The target was a heavy-metal-associated domain-containing protein from a Clostridiaceae bacterium, with the sequence: MKNTIINIGGLATSEDASRIASILGTLDGVMNVNIDLNGRAASVDYEPSVTSLQVIKHKIEEMGYKTL

The starting antibody Fv, numbered sequentially along its heavy (H:) and light (L:) chains, was: VH: QVQLVQSGAEVRKPGASVTVSCKTSGYTFTDFPIVWVRQAPGQGLEWMGVIWPKSGGAYFAQKFKGRVTLTRDTSTSTVFMELSSLRSDDTAIYYCARGGSTGGSYYNRKTLAFWGQGTLVTVSS VL: DIVMTQSPLSLPVTPGEAASISCRSSQSLVDSLGFTFLDWYLQKPGQSPQLLIYLASNRFTGVPHRFSGSGSGTEFTLKISRVEAEDVGVYYCMQGFKLLTFGQGTKVEIK

All structures and outcomes described here came from computational prediction rather than measurement.

The first variant combined H:Tyr106→Ala with L:Leu99→Tyr. In CDR-H3, H:Tyr106 had rested against Ala21, Ser22, Gly25 and Val33 of the target (whose residues carry no prefix) and hydrogen-bonded to the Val33 backbone, while L:Leu99 in CDR-L3 had only grazed Met1 and Met31. The variant was predicted to bind about as well as the parent sequence, the best design so far, which was retained. The alanine reached only Ser22, but L:Tyr99 and H:Tyr59 met Met31 and H:Tyr107 met Ala21, possibly offsetting the lost ring.

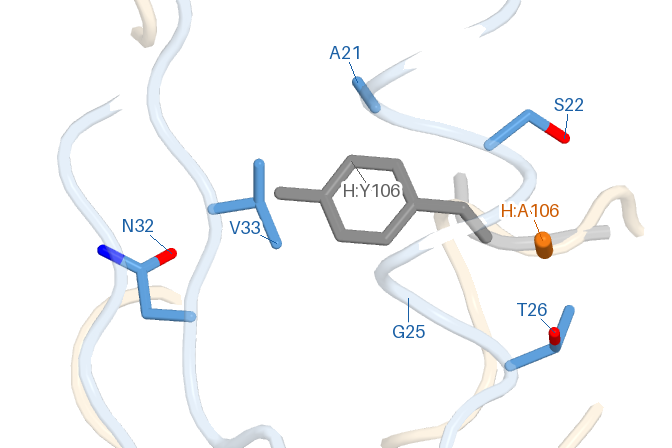
H:Tyr106→Ala near Ala21, Ser22, Gly25 and Val33, with the old side chain gray, the new one orange and target residues blue. Dashes in these pictures mark polar contacts in a single prediction; a bond that most other predictions lack is treated as absent in the text.

H:Lys54→Arg in CDR-H2 and L:Lys98→Ile in CDR-L3 replaced lysines that had brushed Asp28 and Asp45, respectively. The predicted effect on binding was favorable, and both mutations entered the parent sequence. H:Arg54 formed a salt bridge with Asp28, whereas L:Ile98 made no lasting contact. Elsewhere, packing on Met1 and Met31 increased, and H:Arg109 lost its hold on Gly25 and Thr26. Arginine's longer reach may have helped, although neither mutation was tested alone.

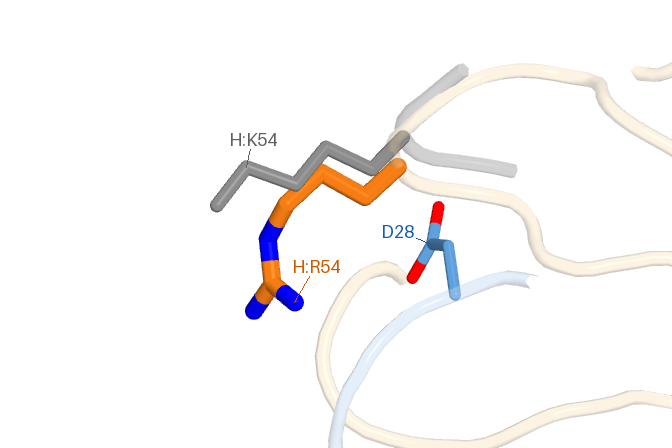
H:Lys54→Arg beside Asp28.

The next variant carried H:Ser55→Asp and L:Leu99→Ile. The CDR-H2 serine had hydrogen-bonded to Asp28 through both backbone and side chain, and the leucine had lain against Met1. With these mutations, expected affinity fell steeply, and both were discarded. The binder could not be placed reliably on the target. Repulsion was a plausible cause, since a carboxylate had replaced a hydrogen-bond donor next to Asp28, but the isoleucine may also have contributed.

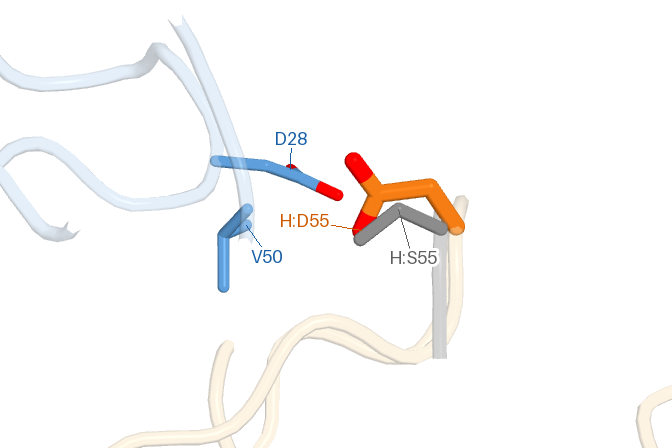
H:Ser55→Asp near Asp28 and Val50, with the variant superimposed on the parent's pose.

H:Trp52→His was paired with L:Phe97→His. The CDR-H2 tryptophan had covered Asp28, Gly29, Met31 and Val50, while the CDR-L3 phenylalanine had just reached Asn32. Modeling suggested that the pair greatly loosened binding, so the parent sequence stood. No dependable binding geometry emerged. Histidine, smaller and more polar than tryptophan, probably could not cover the same patch, though its share of the loss was not isolated.

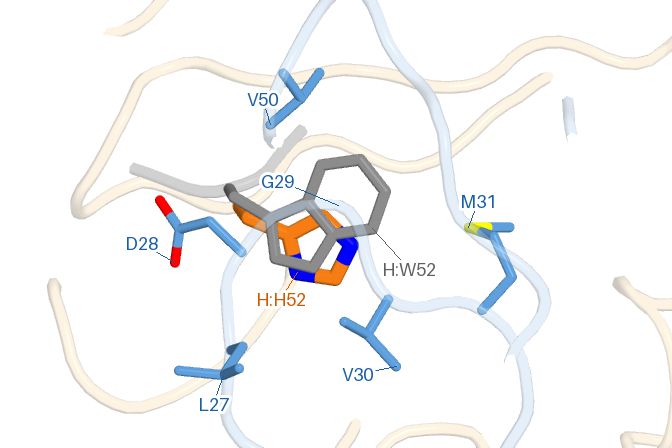
H:Trp52→His near Asp28, Gly29, Met31 and Val50, with the variant superimposed on the parent's pose.

H:Gly57→Ser in CDR-H2 and L:Asp31→Leu in CDR-L1 altered residues in marginal contact with Val50 and Asn34, respectively. This variant was predicted to bind far worse than the parent sequence and was dropped. The serine packed against Val50 and the leucine against Asn3, but the binder shifted, separating H:Tyr59 from Met1 and Met31, and H:Tyr106 from Ser22. The new contacts may have come at the expense of a better overall fit.

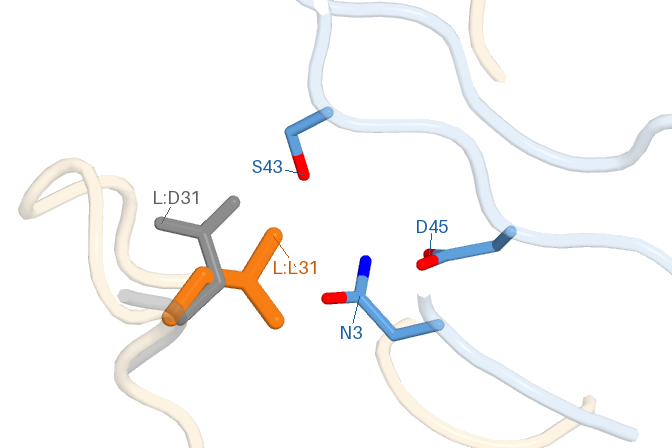
L:Asp31→Leu near Asn3, Ser43 and Asp45, with the parent superimposed on the new pose.

H:Tyr59→Asp and L:Ile98→Met followed. The CDR-H2 tyrosine had lain across Met1, Met31 and Glu47, whereas the isoleucine had no stable partner. The computed effect on binding was unfavorable, and neither mutation was kept. L:Met98 remained unengaged, while H:Asp59 touched only Glu47, bringing like charges together. The binder moved, and H:Lys110 lost its hydrogen bond to the Met31 backbone. Repulsion and reduced methionine packing were the likely costs.

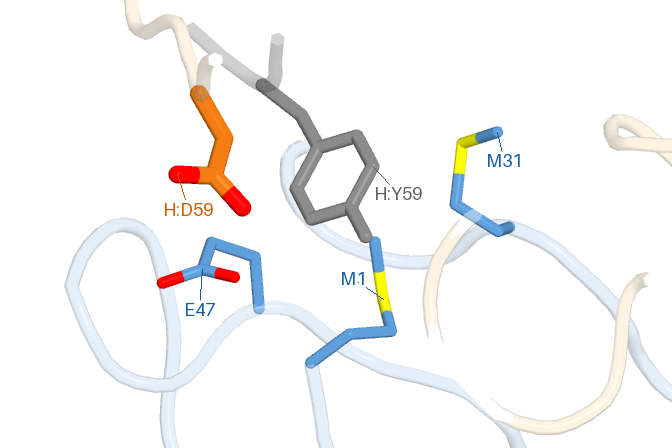
H:Tyr59→Asp near Met1, Met31 and Glu47.

H:Trp52→Arg and H:Ser55→Tyr changed both the ring covering Asp28, Gly29, Met31 and Val50 and the serine bonded to Asp28. Predicted affinity dropped sharply, leaving the parent sequence in place. The modeled complex was too uncertain for contacts to be assigned. Although arginine can pair with aspartate, it presumably replaced the broad indole surface poorly, and tyrosine may have been too bulky for the serine's site.

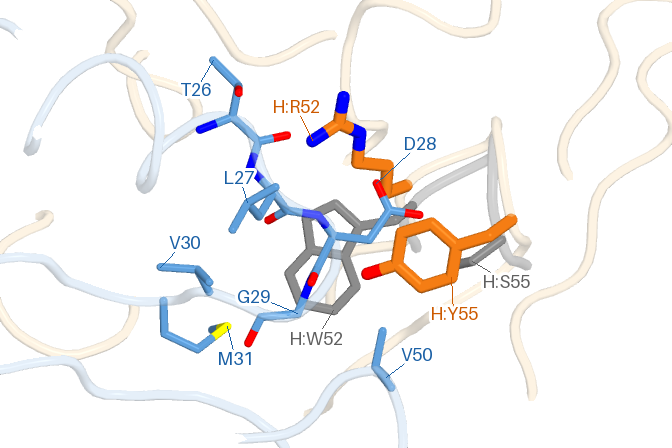
H:Trp52→Arg and H:Ser55→Tyr near Asp28, Gly29, Met31 and Val50, with the variant superimposed on the parent's pose.

H:Trp52→Phe and H:Tyr59→Met exchanged the same tryptophan and the tyrosine spanning Met1, Met31 and Glu47 for other hydrophobic residues. The model indicated looser binding, and the variant was set aside. The methionine kept the tyrosine's partners, but the phenylalanine no longer reached Val50. In the shifted complex, H:Tyr106 left Ala21 and Ser22, and L:Ser32 lost its backbone hydrogen bond to Asn34. Size and shape therefore seemed to matter as well as hydrophobicity.

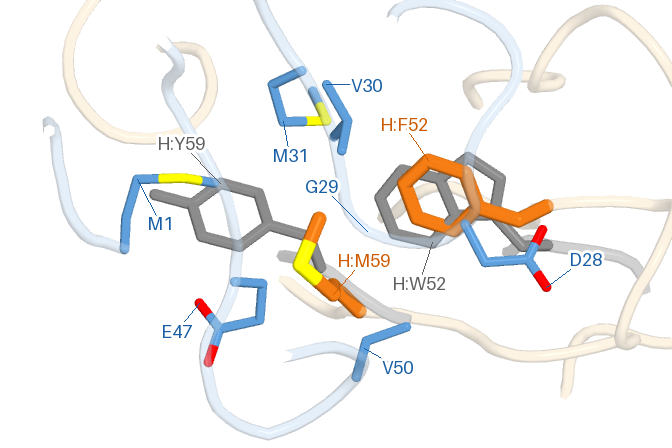
H:Trp52→Phe and H:Tyr59→Met near Met1, Asp28, Met31, Glu47 and Val50.

H:Arg54→Phe and H:Tyr59→Phe replaced the salt-bridge partner of Asp28 and the ring over Met1, Met31 and Glu47. The variant was predicted to bind about as well as the parent sequence, which was retained. H:Phe54 packed against Asp28 and H:Phe59 against Met1 and Glu47, while a shift brought H:Pro33 and H:Val50 onto Met31. Neither the salt bridge nor the tyrosine hydroxyl appeared essential, perhaps because other packing compensated.

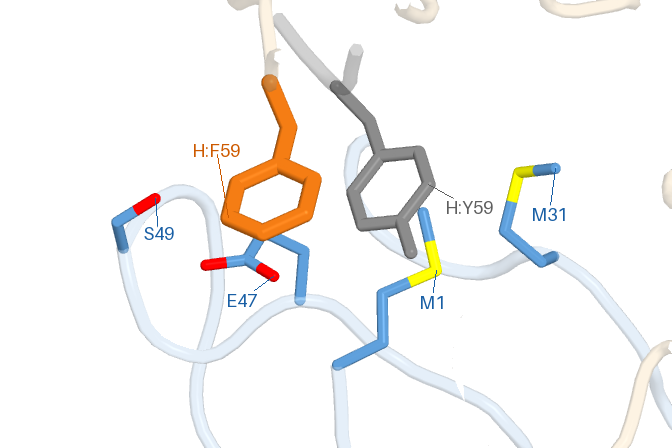
H:Tyr59→Phe near Met1, Met31, Glu47 and Ser49.

H:Tyr59→Phe then recurred with H:Arg109→Ser, at a CDR-H3 position that had no steady contact in this parent sequence. The computed effect on binding was essentially null, and neither mutation was adopted. The phenylalanine preserved the tyrosine's packing on Met1, Met31 and Glu47, the serine skimmed Gly25 and Val30, and H:Tyr107 took over Ser22 from H:Tyr106. Again, the ring of H:Tyr59 seemed more important than its hydroxyl.

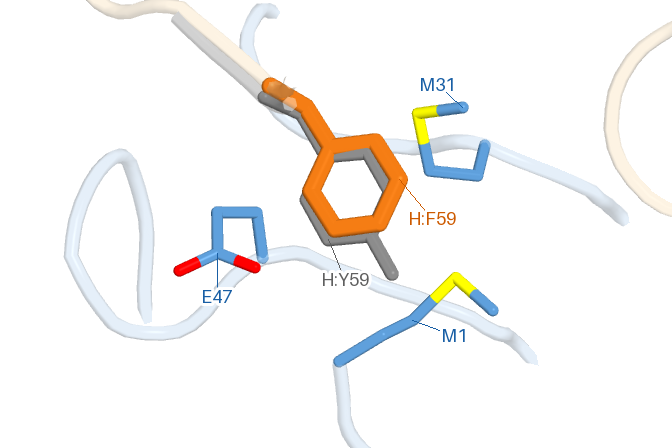
H:Tyr59→Phe beside Met1, Met31 and Glu47.

H:Pro53→Leu in CDR-H2 was combined with L:Ile98→Lys, a return to the starting residue. Neither outgoing residue had engaged the target consistently. Expected affinity rose, and this variant became the parent sequence. The leucine only brushed Asp28, and the lysine Asn32 and Asp45. However, framework residue H:Trp47 and CDR-H2 residue H:Val50 closed on Met31 as H:Tyr59 left it, and H:Arg54 hydrogen-bonded to the Thr26 backbone. Removing proline's backbone constraint may have let the loop settle differently, although the lysine's contribution could not be separated.

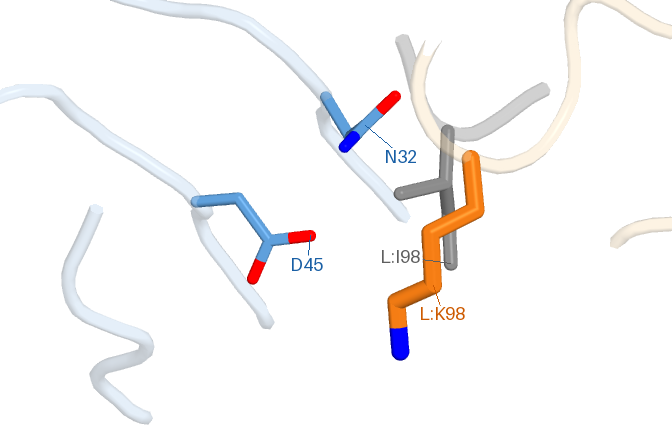
L:Ile98→Lys near Asn32 and Asp45.

H:Arg109→Lys and L:Leu99→Gly came next. In the new parent sequence, the arginine had contacted Gly25 and Thr26 and bonded to the Gly25 backbone, while the leucine had rested on Met31. The modeled complex suggested much looser binding, and the pair was rejected. The lysine kept the Gly25 bond and added backbone bonds to Met31 and Asn32, but the glycine scarcely reached Met1. The binder shifted, and H:Lys110 lost its bond to Asn32. Lost leucine packing and a more flexible CDR-L3 may have outweighed the gains.

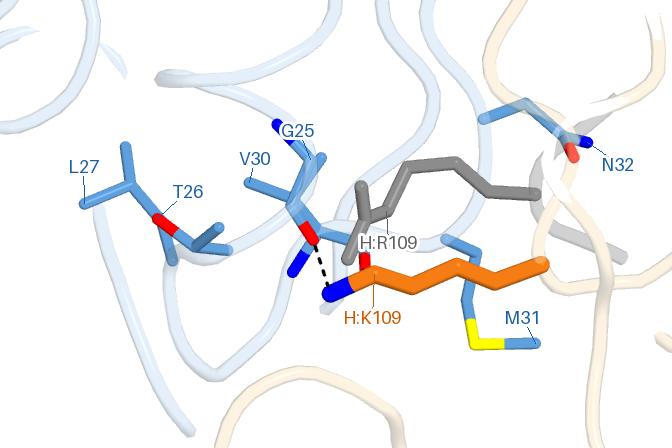
H:Arg109→Lys near Gly25, Thr26, Met31 and Asn32, with the parent superimposed on the new pose.

L:Ser32→Val was introduced with L:Leu99→Ile. The CDR-L1 serine had hydrogen-bonded to Asn34 and the Ile35 backbone, and the leucine had packed against Met31. The variant was predicted to bind far worse and was not kept. In an altered pose, the valine met Ile5 and the isoleucine merely grazed Met1. Valine lacks a hydroxyl for bonding to the target strand, a plausible cause, although L:Ile99 had also featured in an earlier large loss.

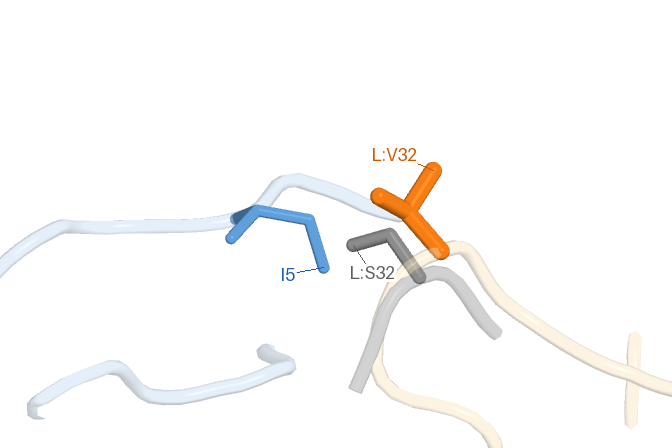
L:Ser32→Val near Ile5, with the parent superimposed on the new pose.

H:Gly103→Asp in CDR-H3 and L:Gly96→Leu in CDR-L3 replaced two glycines, the former without a stable contact and the latter just touching Asn32. The predicted effect on binding was negligible, and the parent sequence remained. The aspartate found no partner and the leucine still only skirted Asn32, suggesting that both sites had room for a side chain but little to offer one.

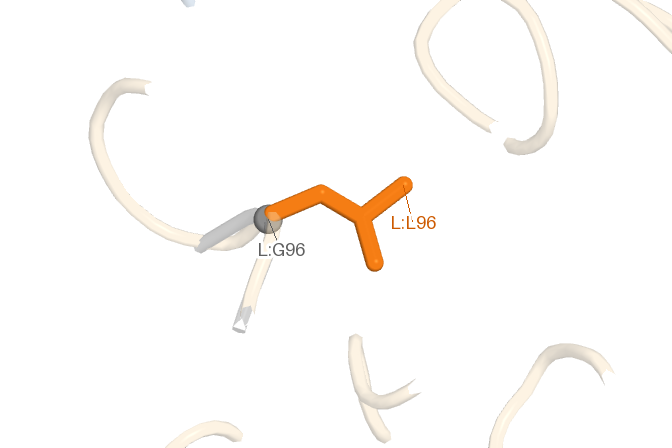
L:Gly96→Leu, with no target residue close enough to be drawn.

H:Gly103→Asp was also paired with L:Val30→Leu in CDR-L1, where neither original residue had made a persistent contact. Expected affinity held roughly steady, and the parent sequence was kept. Both new side chains stayed unengaged. H:Trp47 lost its packing on Met31, apparently at little cost.

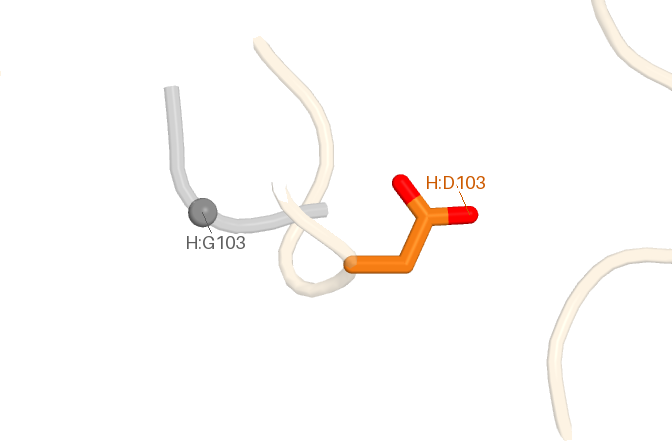
H:Gly103→Asp, with the parent superimposed on the new pose and no target residue near enough to show.

L:Val30→Leu and L:Gly96→Leu were then combined, changing the unengaged valine and the glycine bordering Asn32. Modeling suggested no appreciable change in binding, and neither was carried forward. Contacts remained as before, consistent with both positions being peripheral.

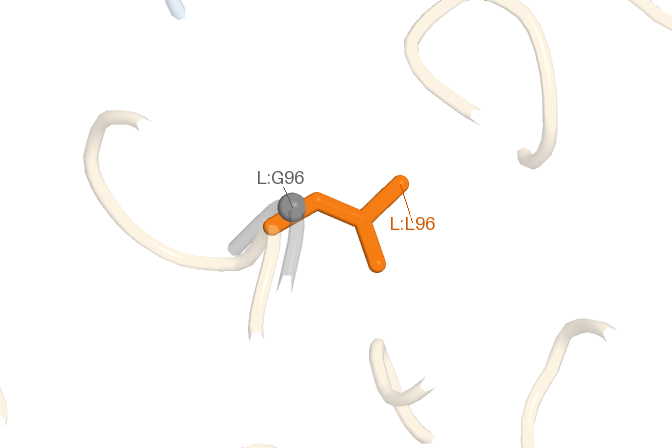
L:Gly96→Leu, with no target residue within drawing range.

H:Tyr106→Gln and H:Lys110→Gln both lay in CDR-H3. The tyrosine had spanned Ala21, Ser22, Gly25 and Val33, while the lysine had packed against Met31 and hydrogen-bonded to its backbone and to Asn32. The variant was predicted to bind far worse than the parent sequence and was discarded. H:Gln106 made no lasting contact, H:Gln110 hardly reached Met31, and H:Arg54 lost its bond to Thr26. The earlier tolerance of H:Ala106 pointed tentatively to the lysine as the greater loss, although that variant had a different background and companion mutation.

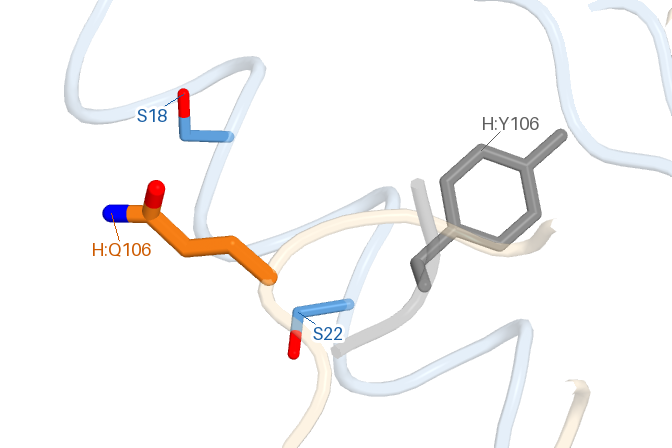
H:Tyr106→Gln near Ser18 and Ser22, with the parent superimposed on the new pose.

The best design overall differed from the start only by H:Pro53→Leu and H:Lys54→Arg: VH: QVQLVQSGAEVRKPGASVTVSCKTSGYTFTDFPIVWVRQAPGQGLEWMGVIWLRSGGAYFAQKFKGRVTLTRDTSTSTVFMELSSLRSDDTAIYYCARGGSTGGSYYNRKTLAFWGQGTLVTVSS VL: DIVMTQSPLSLPVTPGEAASISCRSSQSLVDSLGFTFLDWYLQKPGQSPQLLIYLASNRFTGVPHRFSGSGSGTEFTLKISRVEAEDVGVYYCMQGFKLLTFGQGTKVEIK

It was predicted to bind far better than the starting Fv, with moderate confidence in the modeled interface.

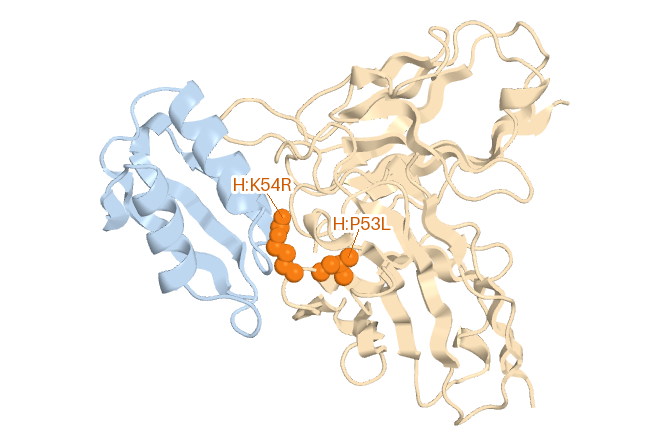
The final complex, with the target pale blue, the binder pale orange and side chains that differ from the start as orange spheres.

Taken together, the predictions favored a binder that gripped the Asp28 loop and surrounded Met31 with nonpolar surface. In CDR-H2, this meant the broad ring of H:Trp52, the small hydrogen-bond donor H:Ser55, and tyrosine or phenylalanine at H:59 over Met1 and Glu47. H:Leu53 and H:Arg54 were favored together, with the arginine ultimately bonding to the Thr26 backbone and, through its own backbone, to Asp28. Along the target strand, the preferred residues were H:Lys110 for hydrogen bonds to Met31 and Asn32, L:Ser32 for those to Asn34 and Ile35, and L:Leu99 for packing on Met31. H:Tyr106 and H:Arg109 covered the helix, but each appeared replaceable in one context.

Because mutations came in pairs, these assignments remained inferences. The predictions disfavored variants that placed acidic residues beside Asp28 or Glu47, replaced H:Trp52, removed the strand-binding polar groups, put glycine or isoleucine at L:99, or combined H:Ser57 with L:Leu31. Larger side chains at the peripheral positions H:103, L:30 and L:96 brought no predicted benefit.